Q: The target is a DUF7674 domain-containing protein from an unclassified Mesorhizobium, possibly just one domain of it.

Target sequence: MAAANPTVRSQVGVRGNADAALPRWRELAKAMLPVEFAEASYNSTQHCSIYDFFFTLLPKTRLAHRDNDVDKLGRMHGFAQWAAVHPNKQIWNAAGVAFYEHLFDDDIDADAVMAWISPQVRQTVLGLWQYMLPAERFASVARSAERIPFSHQKECETAIALVAEQGPDR

Starting minibinder: MPPRLSDREQRQLSSALRTLVDQYRDGESPEGNLASVRNSFYRMRERMSPAVRQHEPFRAMEAFLN

Structure prediction before any mutation:
Amino acid sequence: MAAANPTVRSQVGVRGNADAALPRWRELAKAMLPVEFAEASYNSTQHCSIYDFFFTLLPKTRLAHRDNDVDKLGRMHGFAQWAAVHPNKQIWNAAGVAFYEHLFDDDIDADAVMAWISPQVRQTVLGLWQYMLPAERFASVARSAERIPFSHQKECETAIALVAEQGPDR
Amino acid sequence: MPPRLSDREQRQLSSALRTLVDQYRDGESPEGNLASVRNSFYRMRERMSPAVRQHEPFRAMEAFLN
């Protein structure tokens, strides 16, 4: 009975169209990444914004890549991509400027990381990478964005789907 | 005399200041926004070079947040 969201949604017939039908980012973050959310909340003295969350998530995502921790990568990249395509500007902007913009600031393997980023998100954030990175590093990242398939799409989608089945309200 | 910033240092500073402004504007409450921005600033500060920390806009932000 969806349409009747306060921000809109109901049904069955008339449902699936409102921001209020999407999970709130805090509930999604708590469900997908509880340890990281707790750490970000502690560091923010109870006023954790999605920017604070991404600032905490970014170095942990880099560490998960170094450890090749596929389960964590699915949750971390799954959350980041959910945010990057979210209709709410606050959410997609934070994903851009607090996470994706800085993802290649160190010497992380661009090919390995790019396999976790959808073509839509790559296209959206390419300008951020061009601004932030030295020319040689950007050229390498841009080549990865054009050549490397989004081969970890399933892991990202599974991480979100498992949380959606459980749902904060369920 | 404050040292000159490299191109990378200048981009890092500009990105950090833009991000803090966006974070403040986009936050859910004025009290939470300021606390959040302050926490993010000190986290960013730990990653900034001594040259960036001495640069006028960075010091002005630090003074404002204190």

A: All structures and effects on binding here are computed predictions, not measurements.

Q: What happens if the binder's first helix takes three edits: serine 14, glutamine 23 and arginine 25, each to aspartate?

A: Together they are predicted to be harmless, but no better, so the starting design stays. Position 23 still rests against target Tyr51 but switches its hydrogen bond from target Asp52 to Ser49. Neither Asp14 nor Asp25 makes lasting contact. Elsewhere, binder Arg43 gains contact with target Thr56, while binder Arg18 loses its salt bridge to target Glu101, so gains and losses may cancel.

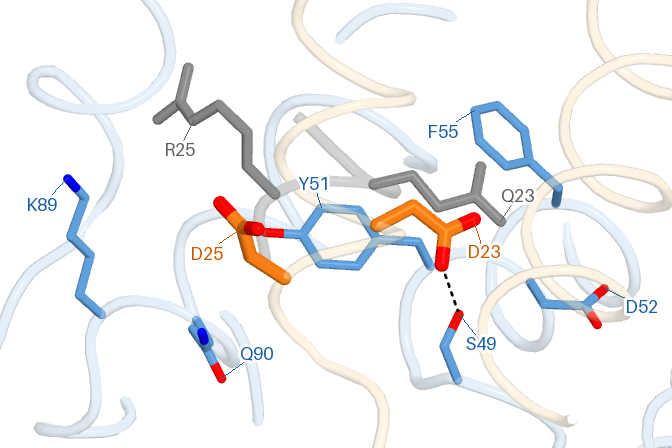
Glutamine 23 and arginine 25 to aspartate near target Ser49, Tyr51 and Asp52, with old side chains gray, new ones orange and target residues blue. Only one of the repeated predictions is pictured each time, with dashes for its possible hydrogen bonds; only those that persist from model to model count as bonds in the text.

Q: And glutamine 23 to aspartate alone?

A: That is expected to hurt, and the binder can no longer be placed reliably. Gln23 donates a hydrogen bond to target Asp52, whereas aspartate may bring like charges together. The contacts don't explain why the previous combination tolerates it.

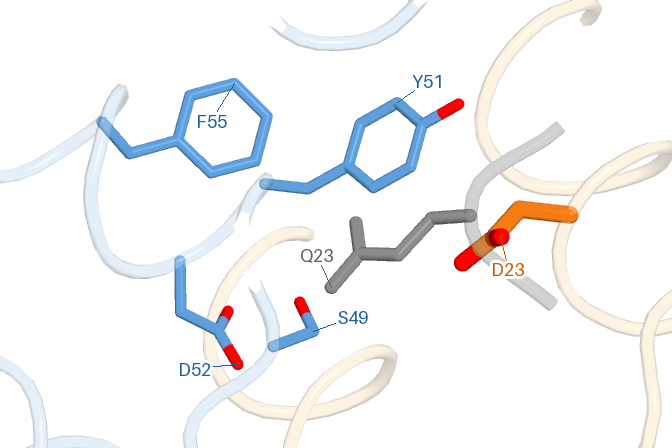
Glutamine 23 to aspartate, overlaid on the earlier pose, near target Ser49, Tyr51 and Asp52.

Q: What about arginine 8 to methionine and arginine 11 to histidine in the first helix, with methionine 44 to serine in the second?

A: This design is less likely to bind, by the model, and its position is uncertain. The original arginines hydrogen-bond to the target backbone at Asp105 and Tyr131, respectively, and Met44 lies against target Phe55. Any of these edits could be responsible.

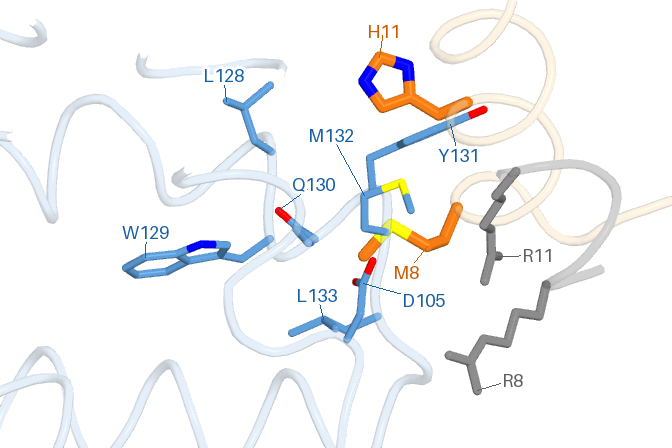
Arginine 8 to methionine and arginine 11 to histidine, overlaid on the earlier pose, near target Asp105 and Tyr131.

Q: How does arginine 18 to tyrosine, in the first helix, fare?

A: It is predicted to weaken binding, leaving no dependable placement. Arg18 forms a salt bridge with target Glu101, which a neutral ring cannot reproduce.

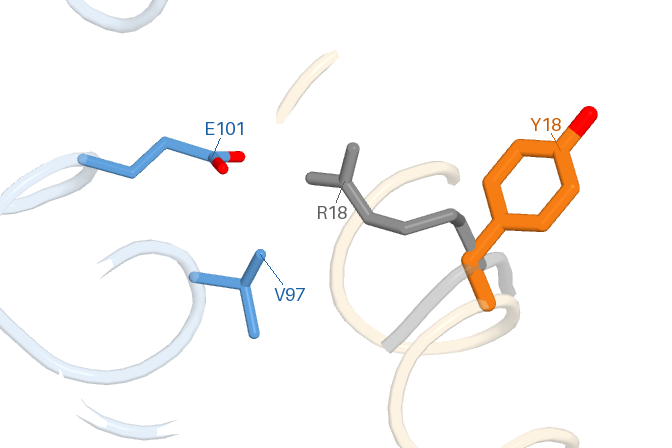
Arginine 18 to tyrosine near target Val97 and Glu101.

Q: And arginine 11 to leucine?

A: The edit is expected to hurt, and the docking becomes uncertain. Arg11 lies along target Tyr131 and hydrogen-bonds to its backbone. Leucine is hydrophobic, but probably lacks the reach and polar tip needed here.

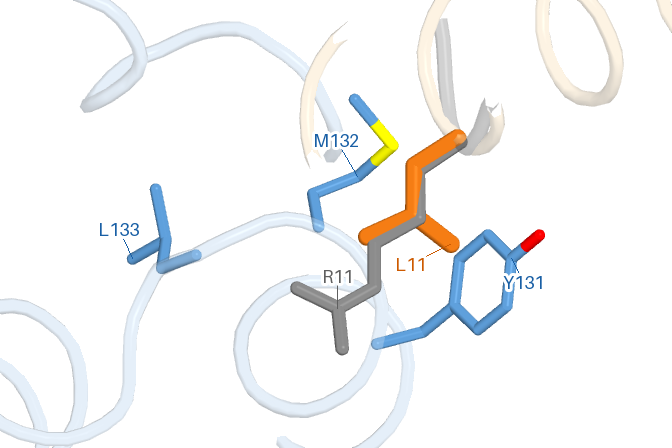
Arginine 11 to leucine, overlaid on the earlier pose, near target Tyr131 and Met132.

Q: Suppose glutamine 23 to aspartate comes with serine 40 to threonine in the second helix and glutamine 54 to glutamate in the third?

A: The combination is predicted to strengthen binding and becomes the best design so far. Asp23 hydrogen-bonds to target Ser49 and stays against Tyr51. Thr40 keeps serine's contact with target Phe55 but drops its hydrogen bond to Asp52. Glu54 stays clear of the target. Binder Arg47 also gains a salt bridge to target Asp105, and binder Ser36 a hydrogen bond to the backbone of target Ser49. No single edit can take the credit, especially as Asp23 alone is unfavorable.

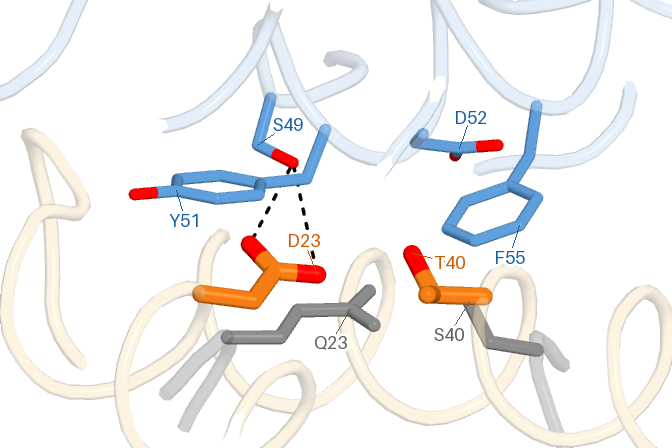
Glutamine 23 to aspartate and serine 40 to threonine near target Ser49, Tyr51, Asp52 and Phe55.

Q: With those carried forward, what does glutamate 28 to aspartate do in the loop after the first helix?

A: It is predicted to be very harmful, with no convincing bound arrangement. Glu28 forms a salt bridge with target Arg26. Aspartate keeps the charge but is one carbon shorter, suggesting that reach matters.

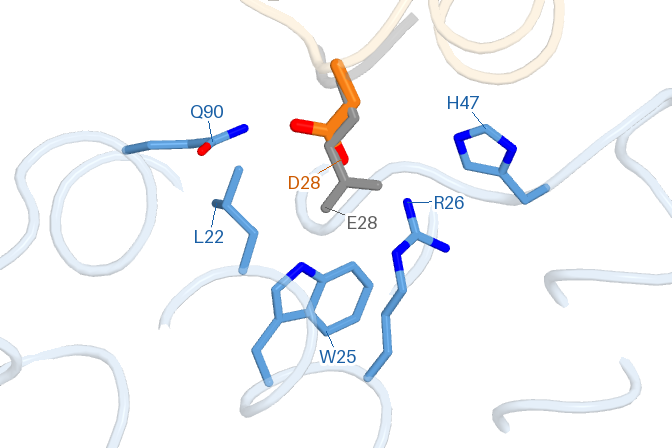
Glutamate 28 to aspartate, overlaid on the earlier pose, near target Arg26 and His47.

Q: What about arginine 43 to methionine, in the second helix?

A: Binding is predicted to weaken. Methionine preserves the packing against target Phe55 and Thr56, but loses arginine's salt bridge to Asp52 and hydrogen bond to Thr56. Packing alone seems insufficient here.

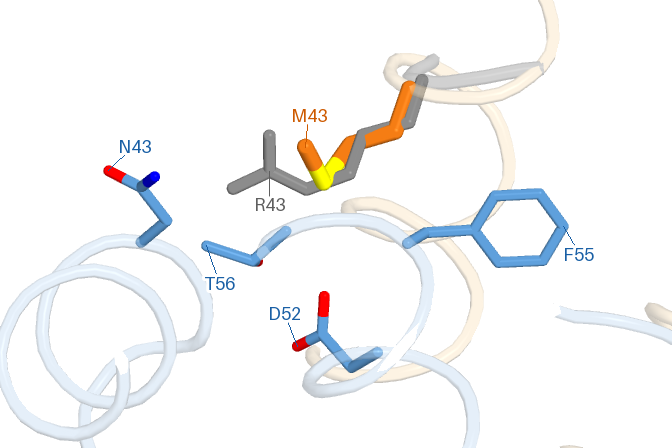
Arginine 43 to methionine near target Asp52, Phe55 and Thr56.

Q: And glycine 32 to asparagine, in the same helix?

A: This is expected to help, and it joins the best design so far. Glycine only grazes target His47, while asparagine rests against it and forms a hydrogen bond. The added polar side chain plausibly fills an unused spot.

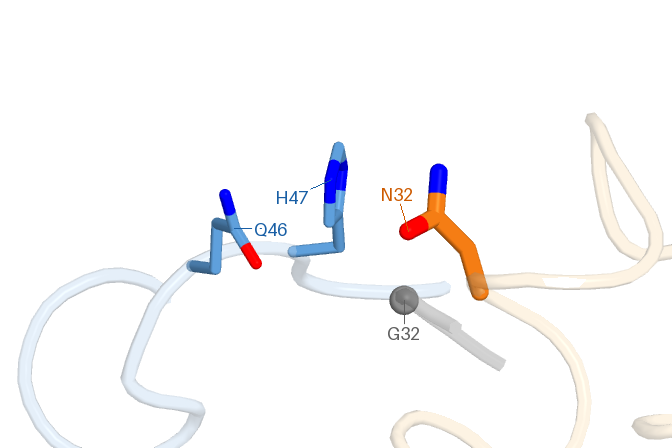
Glycine 32 to asparagine near target Gln46 and His47.

Q: How about glutamine 12 to arginine and serine 14 to asparagine in the first helix, plus serine 36 to leucine in the second?

A: By the model, this design is far less likely to bind, and it has no reliable placement. Gln12 and Ser14 only brush target Met132 and Tyr131, but Ser36 hydrogen-bonds to target Ser49. Replacing that small hydroxyl with bulky leucine is a plausible cause, though the edits aren't separated.

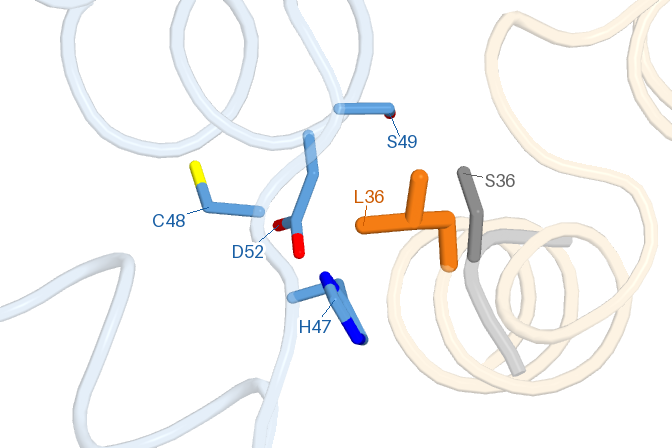
Serine 36 to leucine, overlaid on the earlier pose, near target Ser49 and Asp52.

Q: What does arginine 18 to glutamine do?

A: It is predicted to weaken binding greatly, leaving the pose in doubt. Here Arg18 lies against target Val97 while pairing with Glu101. Glutamine is polar but, like tyrosine, uncharged, which points to a need for the positive charge.

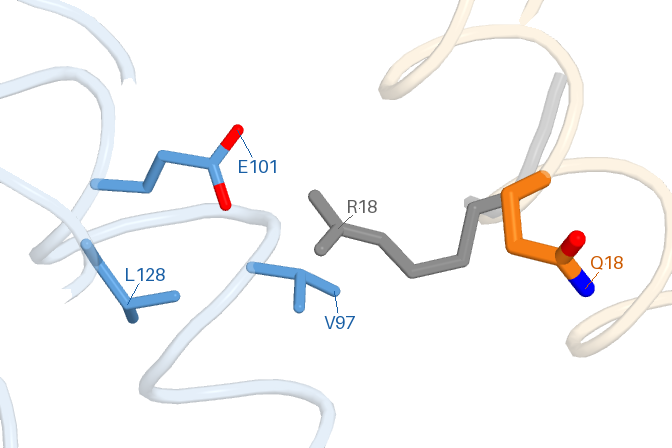
Arginine 18 to glutamine, overlaid on the earlier pose, near target Val97 and Glu101.

Q: And arginine 11 to isoleucine?

A: That is expected to hurt badly, and no trustworthy pose emerges. Like leucine, this short hydrophobic side chain cannot donate arginine's hydrogen bond to the backbone of target Tyr131, and it may cover the ring less well.

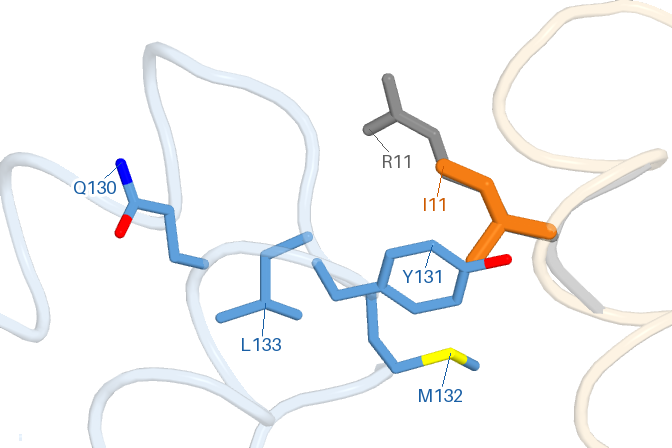
Arginine 11 to isoleucine, overlaid on the earlier pose, near target Tyr131 and Met132.

Q: What about arginine 8 to alanine?

A: A large weakening of binding is predicted. In the best design so far, Arg8 hydrogen-bonds to the backbone of target Met132 and rests on Pro134. Alanine reaches neither. Binder Arg11 picks up contacts with target Met132, apparently without making up the loss.

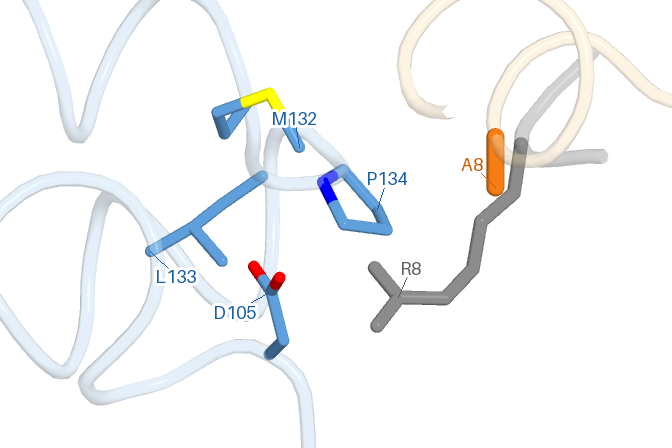
Arginine 8 to alanine near target Asp105, Met132 and Pro134.

Q: How does aspartate 26 to glutamate, in the first helix, fare?

A: It is predicted to be harmful. Asp26 hydrogen-bonds to target Tyr51 and touches both Tyr51 and Gln90. The longer glutamate bonds to Gln90 and leaves Tyr51, so the shorter acid seems to fit better.

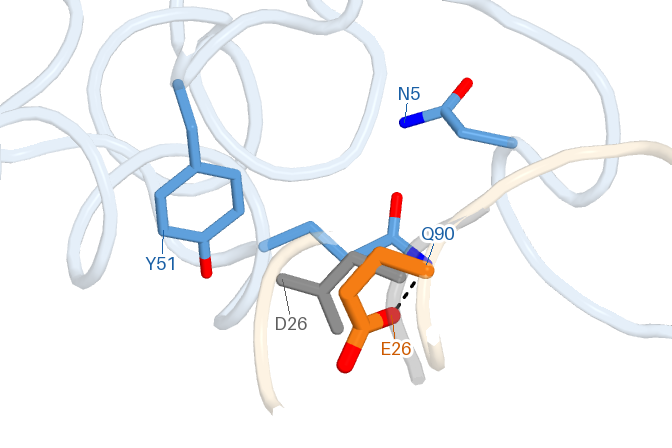
Aspartate 26 to glutamate near target Tyr51 and Gln90.

Q: And methionine 44 to isoleucine?

A: The edit is predicted to be helpful, giving a new best design so far. Both side chains lie against target Phe55, and binder Thr40 now also touches target Tyr51. The stiffer, branched isoleucine may seat the second helix more snugly.

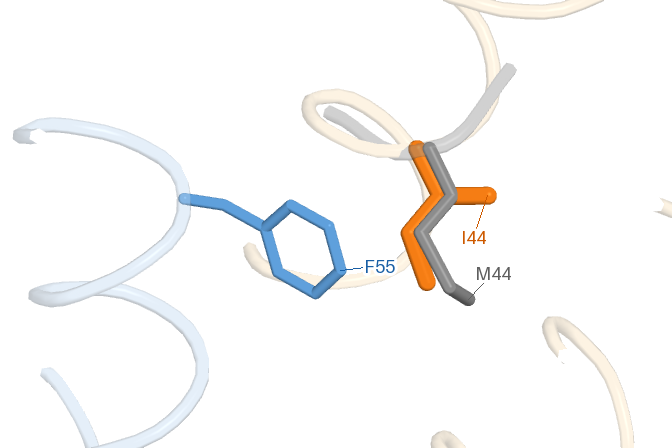
Methionine 44 to isoleucine beside target Phe55.

Q: What about serine 6 to threonine, in the loop before the first helix?

A: It is predicted to be harmless, with no real gain, and is not kept. Neither side chain makes lasting contact with the target.

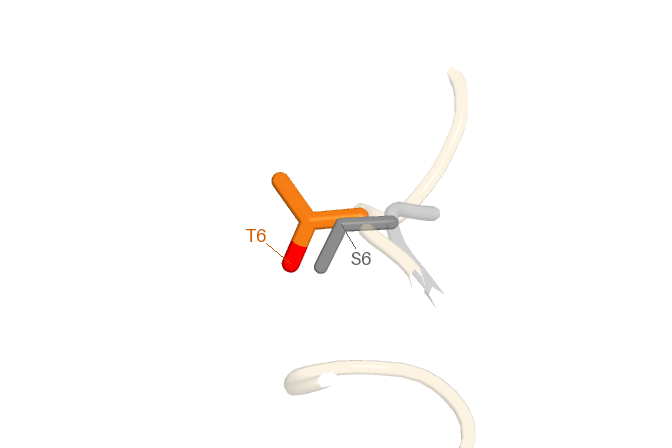
Serine 6 to threonine, with no target residue close enough to draw.

Q: And arginine 11 to histidine, arginine 18 to glutamate and isoleucine 44 to methionine together?

A: This design is much less likely to bind, by the model, and cannot be placed with confidence. It gives up Arg11, which rests on target Tyr131, puts an acid where Arg18 pairs with target Glu101, and undoes the favorable edit beside target Phe55. Charge repulsion is a likely contributor, but the shares are unknown.

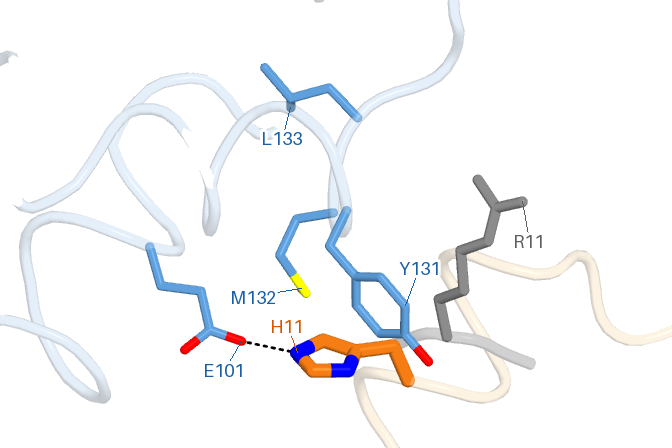
Arginine 11 to histidine near target Glu101, Tyr131 and Met132.

Q: Which design is best overall?

A: The one carrying glutamine 23 to aspartate, glycine 32 to asparagine, serine 40 to threonine, methionine 44 to isoleucine and glutamine 54 to glutamate. It is far more likely to bind than the start, by the model, and its interface is confidently predicted.

Final sequence: MPPRLSDREQRQLSSALRTLVDDYRDGESPENNLASVRNTFYRIRERMSPAVREHEPFRAMEAFLN

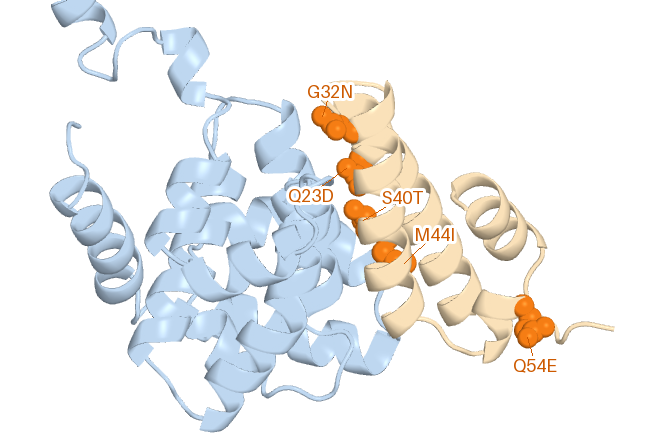
The final complex, with the target pale blue, the binder pale orange and side chains that differ from the start as orange spheres.

Q: What does this target want from a binder?

A: The predictions favor arginines at binder positions 8 and 11, reaching the target's Tyr131 to Pro134 stretch, and at 18 and 43, pairing with target Glu101 and Asp52. Binder Arg47 adds a salt bridge to target Asp105. Acids need the appropriate length: binder Asp26 for target Tyr51, and binder Glu28 for target Arg26.

Around target Tyr51 and Phe55, the favored design packs Thr19, Thr40 and, on Phe55, Ile44. Its small polar Asp23 and Ser36 bond to target Ser49. Asparagine is favored over glycine at binder position 32, although its contact with target His47 is not among those in the final model.

The predictions argue against shortening or neutralizing the arginines at 8, 11, 18 and 43, swapping the acids at 26 and 28, or introducing Asp23 alone. Bulk at position 36 is suspect too, though it appears only alongside other edits.